Substitutions in a nanobody against an Rrf2 family regulator

The target is an Rrf2 family transcriptional regulator from Planctomycetota: MAIIKRETDYAVRALRKLAGADDFVSVSVLAEGEDVPAIFLRKIMQRLNRAGMVQSRQGPFGGYRLNVAPEDITLLDVVETVQGPLVMNECFVEPEVCRRTEFCPVRVRLAELQVELNARLAEVTLGEVFSAEPAGEGAAR

The starting nanobody, numbered sequentially along its chain, is: DVQLQESGGGLVQAGGSLRLSCAASGSFLDFFIVGWWRQAPGKEREFVARIIRGQKPLLADSVKGRFTISIDSAENTLALQMNRLKPEDTAVYYCFAYEDNDYWGQGTQVTVSS

In silico complex, binder last:
């Protein structure tokens, strides 16, 4: 089971395409070359818009555009915006699964690891991610 | 059921400063996203700044370095400090909050004269 879900991966790839664009990009264009239904990608883009990462424009020449530089967006920002808070243990999400949530030794150790994972994801910007890839890859795909 | 009310708008000369405040009927700490958006005449509403619960603020490129967003938990207000204002910052500014639904304030006019 992957900690980073498929919808987050799609979001990062869409943001990459926007970073390489000069104007608004439609959802259909963002979905080109991706194995993702346009309606699913539209829901992802709505979440990114609500979080202020992208601006939307209505109409036949509308679509999405970045509001912020990739250097100001962290992987943690994208993960939590798209898939919700990262959790390493079901006790954090469904307390009825673990009746010892307050005093569970395993939960305590996993909570410490969760804090460290979040901190590490917050240290990685999309600017760093996009600059590590070959030029033009986001624009072509 | 959630009520948001902006204040602090007005007329200011270019280069000046304004501080917008938003009061809420519920705690700002209970929302996943809180922020500020703006709409100039004839344009679509655009993002200005936001805070996601537990994360650092994010600001639009057009205002980064000039605007600051913060929550005063003691006063339960969301603030937007706007410095070095430009005529293109002229807009109606809206307070925004999201948890399961979008909540918008009525807006406050900011006018920046040259």
């Amino acid at each position: 089971m992957a900690i980073i879900k498929r919808e987050t991966d799609y979001a990062v790839r869409a943001l990459r395409k926007l970073a390489g664009a000069d104007d608004f990009v439609s959802v259909s264009v963002l979905a080109e070359g991706e194995d993702v239904p346009a309606i699913f990608l539209r829901k992802i883009m709505q979440r990114l818009n609500r979080a202020g990462m992208v601006q939307s424009r209505q109409g036949p020449f509308g679509g999405y555009r970045l509001n912020v530089a990739p250097e100001d967006i962290t992987l943690l920002d994208v993960v939590e915006t798209v898939q919700g808070p990262l959790v390493m243990n079901e006790c954090f999400v469904e307390p009825e699964v673990c009746r010892r949530t307050e005093f569970c030794p395993v939960r305590v150790r996993l909570a410490e690891l969760q804090v460290e994972l979040n901190a590490r994801l917050a240290e990685v910007t999309l600017g760093e991610v996009f600059s590590a890839e070959p030029a033009g890859e986001g624009a072509a795909r | 059921d959630v009520q948001l009310q902006e204040s602090g708008g007005g007329l200011v000369q270019a280069g000046g400063s304004l501080r917008l405040s938003c009061a809420a009927s519920g705690s700002f700490l209970d929302f996943f996203i809180v922020g500020w958006w703006r709409q100039a005449p004839g344009k679509e509403r655009e993002f200005v700044a936001r805070i996601i619960r537990g994360q650092k603020p994010l600001l639009a490129d057009s205002v980064k370095g000039r605007f600051t967003i913060s929550i005063d938990s003691a006063e339960n207000t969301l603030a937007l400090q706007m410095n070095r204002l430009k005529p293109e910052d002229t807009a109606v500014y809206y307070c925004f909050a999201y948890e399961d639904n979008d909540y918008w304030g009525q807006g406050t006019q900011v006018t920046v004269s040259s």

All structures and outcomes here are computed predictions, and none has been tested in the laboratory.

The first mutant changes the nanobody's Phe96 to Ser and Tyr98 to Asp, and it ranks far below the starting design, which remains the baseline. Both CDR3 rings originally lie against target Arg50, and without them the model cannot place the nanobody reliably. Aromatic rings make good partners for arginine's long chain and flat, charged tip, so losing that cover is a likely cause, though the two substitutions cannot be judged separately.

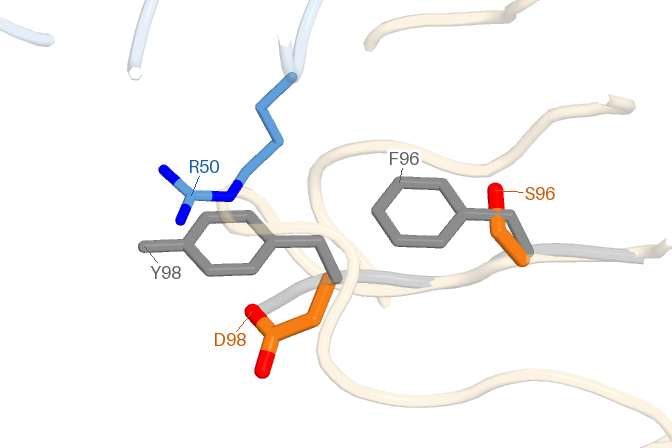
Phe96 to Ser and Tyr98 to Asp, laid onto the earlier pose beside target Arg50, with old side chains in gray, new ones in orange and target residues in blue. Only one of the repeated predictions is pictured each time, with dashes for its possible hydrogen bonds; the discussion ignores those that don't recur across predictions.

With Gln55 to Asn and Leu59 to Val, both in CDR2, the modelled interaction gets stronger. Gln55 rests against target Asp77 and hydrogen bonds to target Glu80, whereas the shorter Asn bonds to both. Position 59 only grazes target Val68 before and after. The added hydrogen bond is a plausible explanation, although Asn is not tested alone. Both substitutions enter the baseline.

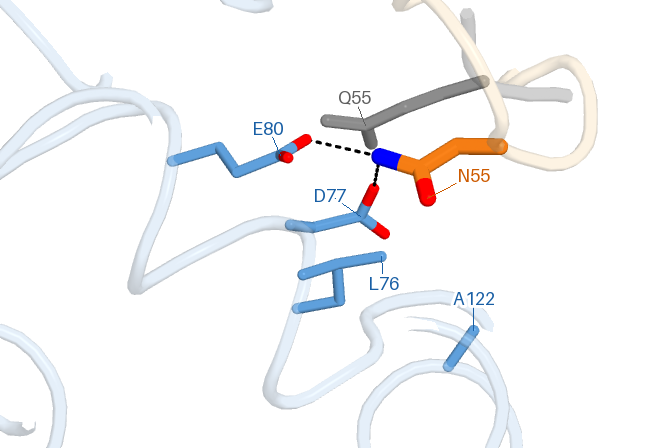
Gln55 to Asn, with target Leu76, Asp77 and Glu80.

Changing Phe32 to Tyr in CDR1 and Arg53 to Ser in CDR2 gives a mutant that ranks lower. Phe32 lies against target Glu80 and Thr81, while Tyr hydrogen bonds to the backbone of Glu80. Arg53 has a faint contact with Glu80 that Ser does not keep. Removing a positive charge near this acidic residue may cost more than the new bond provides, but either substitution could be responsible.

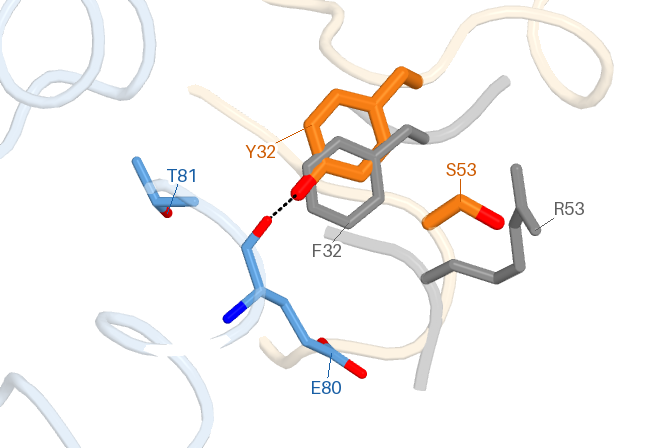
Phe32 to Tyr and Arg53 to Ser, with target Glu80 and Thr81.

Val59 to Thr leaves the ranking about level. The two side chains have similar shapes, and each just brushes target Val68, so the new hydroxyl seems to have little to gain or disturb at this edge of the interface. The baseline keeps Val.

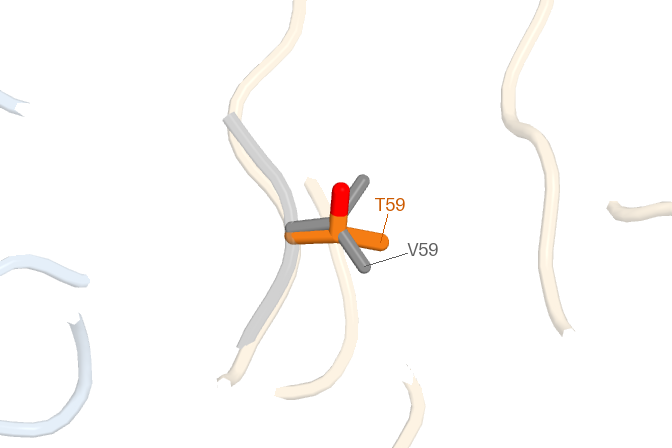
Val59 to Thr, with no target residue near enough to be drawn.

The modelled interaction weakens with Phe32 to Asn. The small amide finds no lasting partner where the ring meets target Glu80 and Thr81. Elsewhere, nanobody Trp37 and Phe96 lose contact with target Arg50, while the nanobody's own Arg50 settles against target Ala51. The ring at 32 may therefore help position the rest of the binding surface.

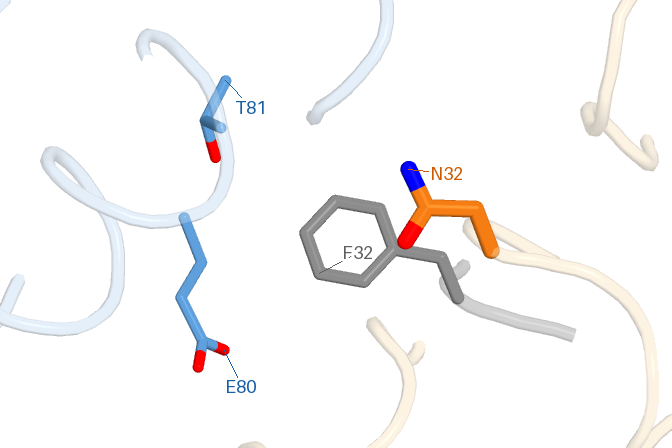
Phe32 to Asn, with target Glu80 and Thr81.

Phe96 to Ile, on its own, ranks far lower. The contact between the ring and target Arg50 gives way to a complex with no dependable arrangement. Ile is also hydrophobic, so that property is evidently not enough. Its branch next to the backbone may be the wrong shape for this spot.

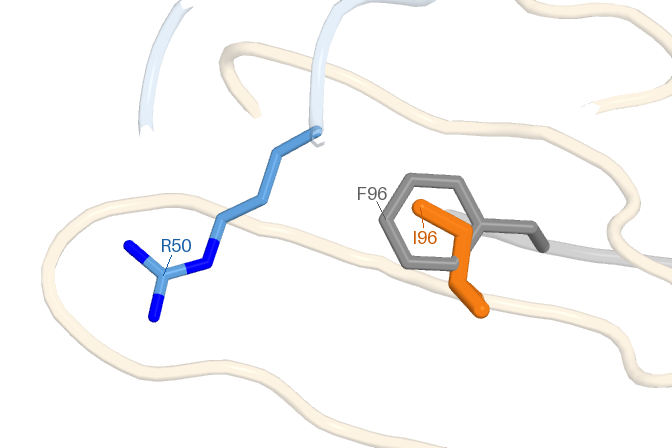
Phe96 to Ile, with target Arg50.

The mutant with Phe32 to Trp and, in CDR3, Asp102 to Glu falls below the baseline. Trp keeps the contacts with target Glu80 and Thr81 and reaches Gly84 as well, and Glu preserves the salt bridge to target Arg50. These contacts do not explain the decline, and neither substitution can be singled out.

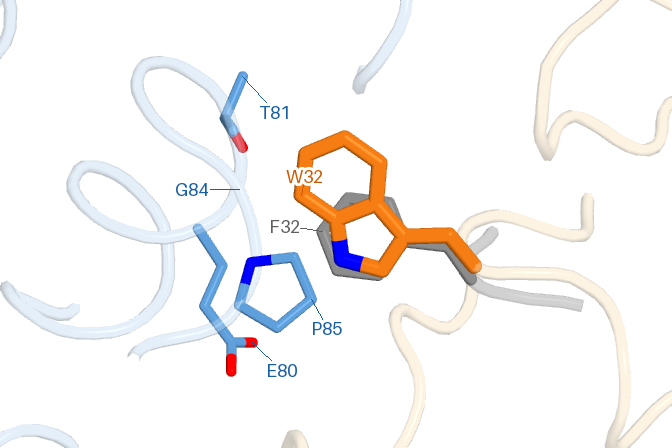
Phe32 to Trp, with target Glu80, Thr81, Gly84 and Pro85.

When the nanobody's Arg50 to Phe substitution is made in CDR2, the modelled interaction gets much weaker. The arginine hydrogen bonds to the backbone of target Ala51, and the mutant has no trustworthy placement. Phe has no side-chain donor and adds rigid bulk, which suggests that this site needs a flexible side chain with a polar tip.

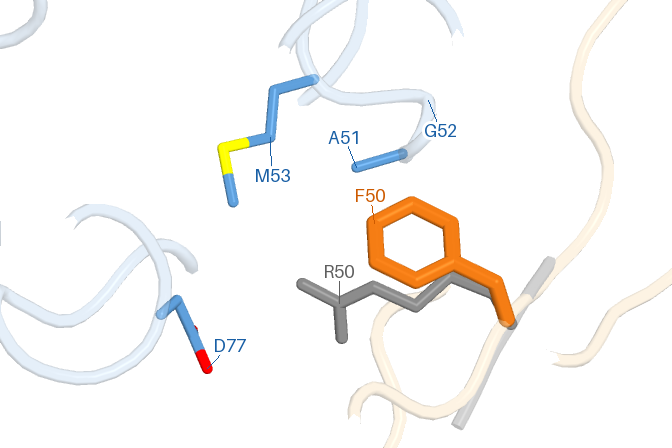
Nanobody Arg50 to Phe, with target Ala51, Gly52, Met53 and Asp77.

Ile52 to Phe in CDR2, together with Phe96 to Leu, ranks about the same as the baseline. Ile52 only skims target Ala51, Glu80 and Thr81, whereas Phe sits against Thr81. Leu96 maintains contact with target Arg50, so a ring is not essential there, at least in this pairing. Leu branches farther from the backbone than Ile, which may be why it fits.

The surrounding contacts also shift. Nanobody Phe32 reaches target Gly84, Tyr98 meets target Arg47, and Asp100 forms a salt bridge with that arginine. Meanwhile, nanobody Phe47 and Asp61 lose their contact and backbone hydrogen bond, respectively, with target Asn67, and Leu58 leaves target Asp72. Gains and losses appear to cancel, and neither substitution is kept.

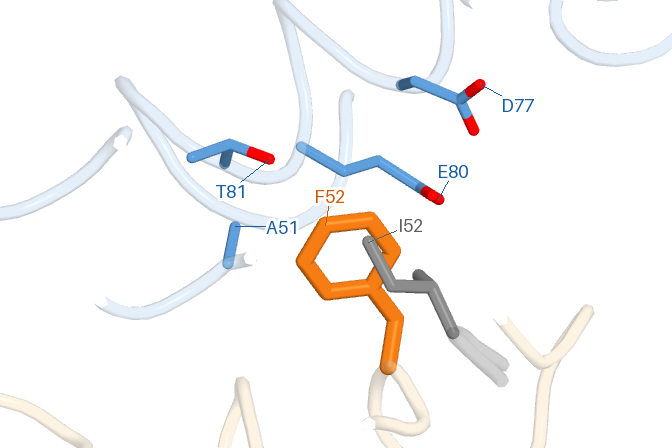
Ile52 to Phe, with target Ala51, Asp77, Glu80 and Thr81.

Ile52 to Leu ranks higher and becomes the baseline. The contacts stay light, moving from target Ala51 toward Asp77 while still including Glu80 and Thr81. Leu may sit more comfortably beside this target helix, but such faint contacts give no clear account of the gain.

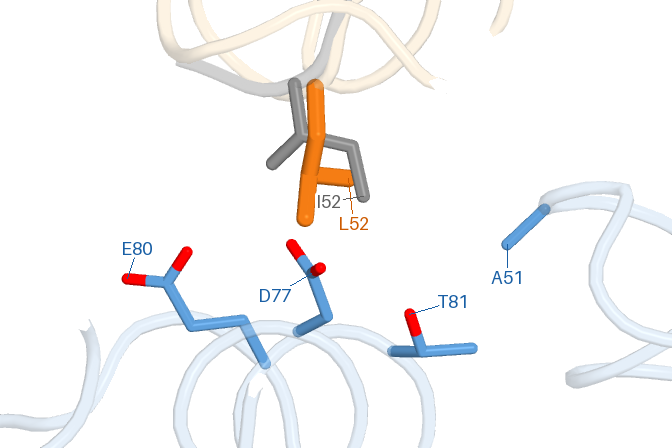
Ile52 to Leu, with target Ala51, Asp77, Glu80 and Thr81.

Pairing Phe32 to Tyr with Asp100 to Ser in CDR3 strengthens the modelled interaction. In this baseline Phe32 touches target Thr81, whereas Tyr lies against Glu80 and Pro85 and hydrogen bonds to the Glu80 backbone. Neither Asp nor Ser at 100 has a steady target partner. Nanobody Arg53 now meets Glu80, and Lys56 gains a contact with target Leu76 and a salt bridge to Glu80.

Tyr32 also appears in the lower-ranked mutant that lacks Arg53, so its value may depend on that neighbor, though Leu52 and Ser100 differ too. Both substitutions are carried forward, with the credit undivided.

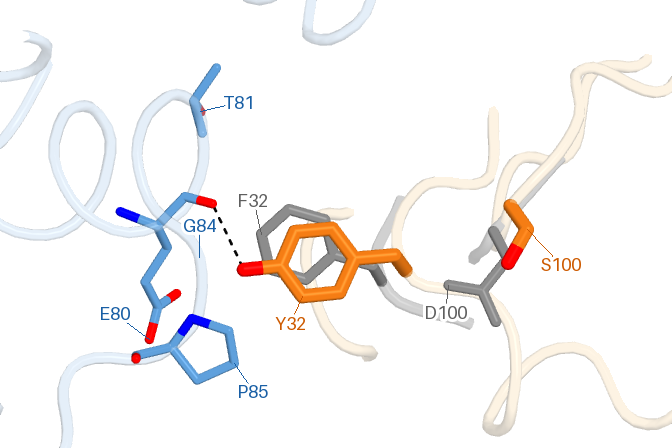
Phe32 to Tyr and Asp100 to Ser, with target Glu80, Thr81, Gly84 and Pro85.

Ile33 to Val in CDR1, combined with Phe96 to Val, ranks far lower. In the baseline, Ile33 lies against target Arg50 and Ala51, and Phe96 against the same arginine. With both shortened, the predicted placement becomes uncertain. Val shares Ile's early branch, in keeping with the earlier result at 96, but the effect of Val33 alone is unknown.

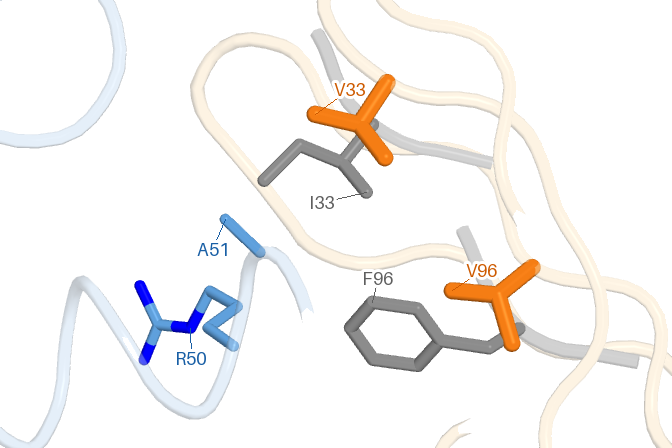
Ile33 to Val and Phe96 to Val, with target Arg50 and Ala51.

A much weaker modelled interaction follows Leu58 to Tyr in CDR2 and Tyr98 to Gln. Leu58 nestles among target Met53, Val68 and Asp72, and Tyr98 covers target Arg50, but the mutant yields no convincing complex. Tyr may crowd the first site, Gln may cover the second poorly, or both.

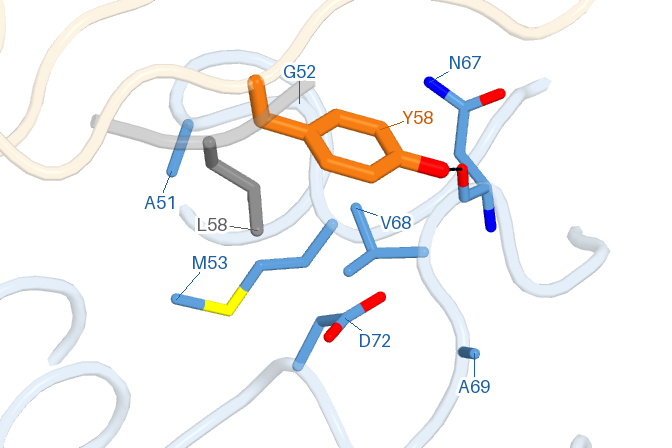
Leu58 to Tyr, with nearby target residues including Met53, Val68 and Asp72.

Tyr32 to Ala ranks below the baseline. Ala gives up the hydrogen bond to the target Glu80 backbone and the ring's contacts with Glu80 and Pro85. Nanobody Arg53 also loses its contact and salt bridge with Glu80. As with Asn, a small residue here disturbs other contacts, suggesting that the ring supports its neighbors.

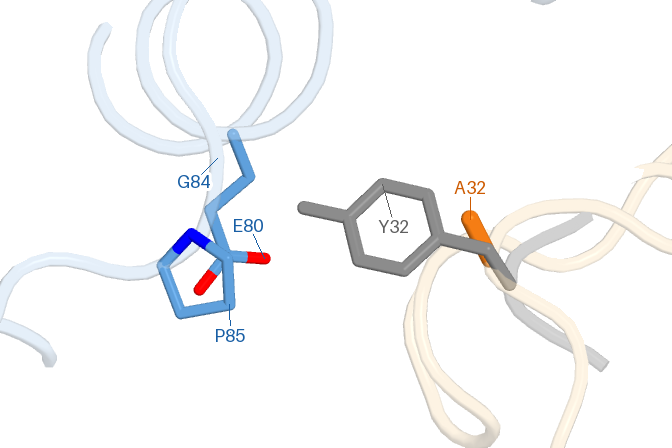
Tyr32 to Ala, with target Glu80, Gly84 and Pro85.

With Leu52 to Arg and Leu58 to Ala, the ranking drops sharply, and the model no longer settles on a binding position. Leu52 lightly touches target Asp77, Glu80 and Thr81, so Arg could offer a complementary charge, but it may be too long for the space. Ala58 probably leaves a gap beside target Met53, Val68 and Asp72. Either could drive the loss.

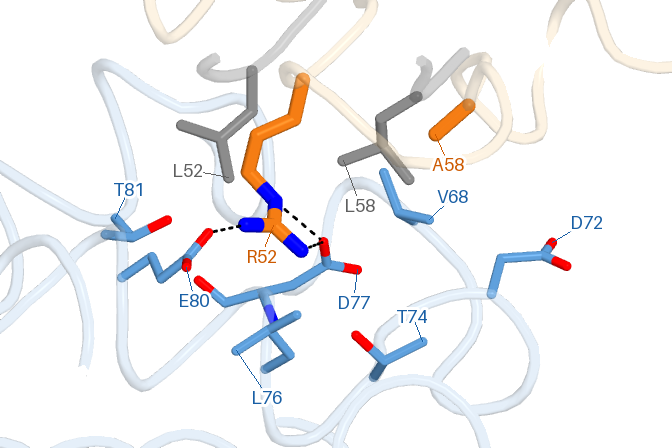
Leu52 to Arg and Leu58 to Ala, with target residues including Val68, Asp72, Asp77, Glu80 and Thr81.

The best design carries Phe32 to Tyr, Ile52 to Leu, Gln55 to Asn, Leu59 to Val and Asp100 to Ser. It ranks far above the start, and its interface is predicted with confidence: DVQLQESGGGLVQAGGSLRLSCAASGSFLDFYIVGWWRQAPGKEREFVARILRGNKPLVADSVKGRFTISIDSAENTLALQMNRLKPEDTAVYYCFAYESNDYWGQGTQVTVSS

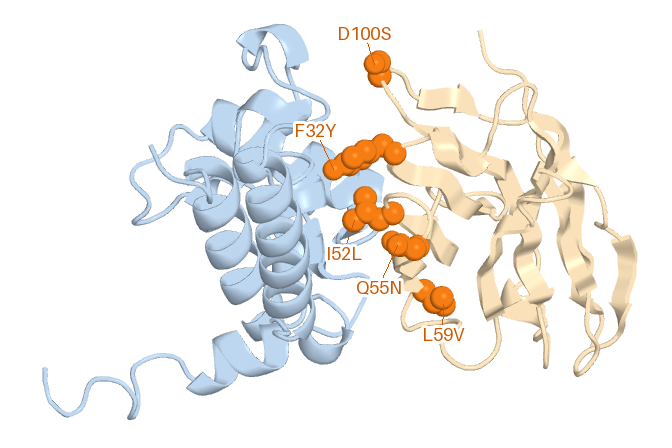
The final complex, with the target in pale blue, the nanobody in pale orange and side chains that differ from the start as orange spheres.

Against this target, the predictions favor surrounding its Arg50 with hydrophobic and aromatic side chains, here nanobody Ile33, Trp37, Phe96 and Tyr98, with Asp102 supplying the opposite charge. They favor keeping nanobody Arg50 to hydrogen bond to the target Ala51 backbone. Around target Glu80, they favor Tyr32 accompanied by the positive Arg53 and Lys56, with Leu at 52. Asn55 arrives in a higher-ranked mutant, although its hydrogen bonds are not among the final contacts.

Leu58 fills the patch at target Met53 and Val68. Nearby, the nanobody framework adds Phe47 against target Gly52 and Asn67, Asp61 bonding to the target backbone, and Lys64 pairing with target Asp72, none of them tested by substitution.

The predictions disfavor small residues at 32, Phe at 50, and Ile at 96. Mutants with Ser or Val at 96, or that replace Leu58 or Tyr98, also rank far lower, but each carries another substitution, so those warnings are less certain.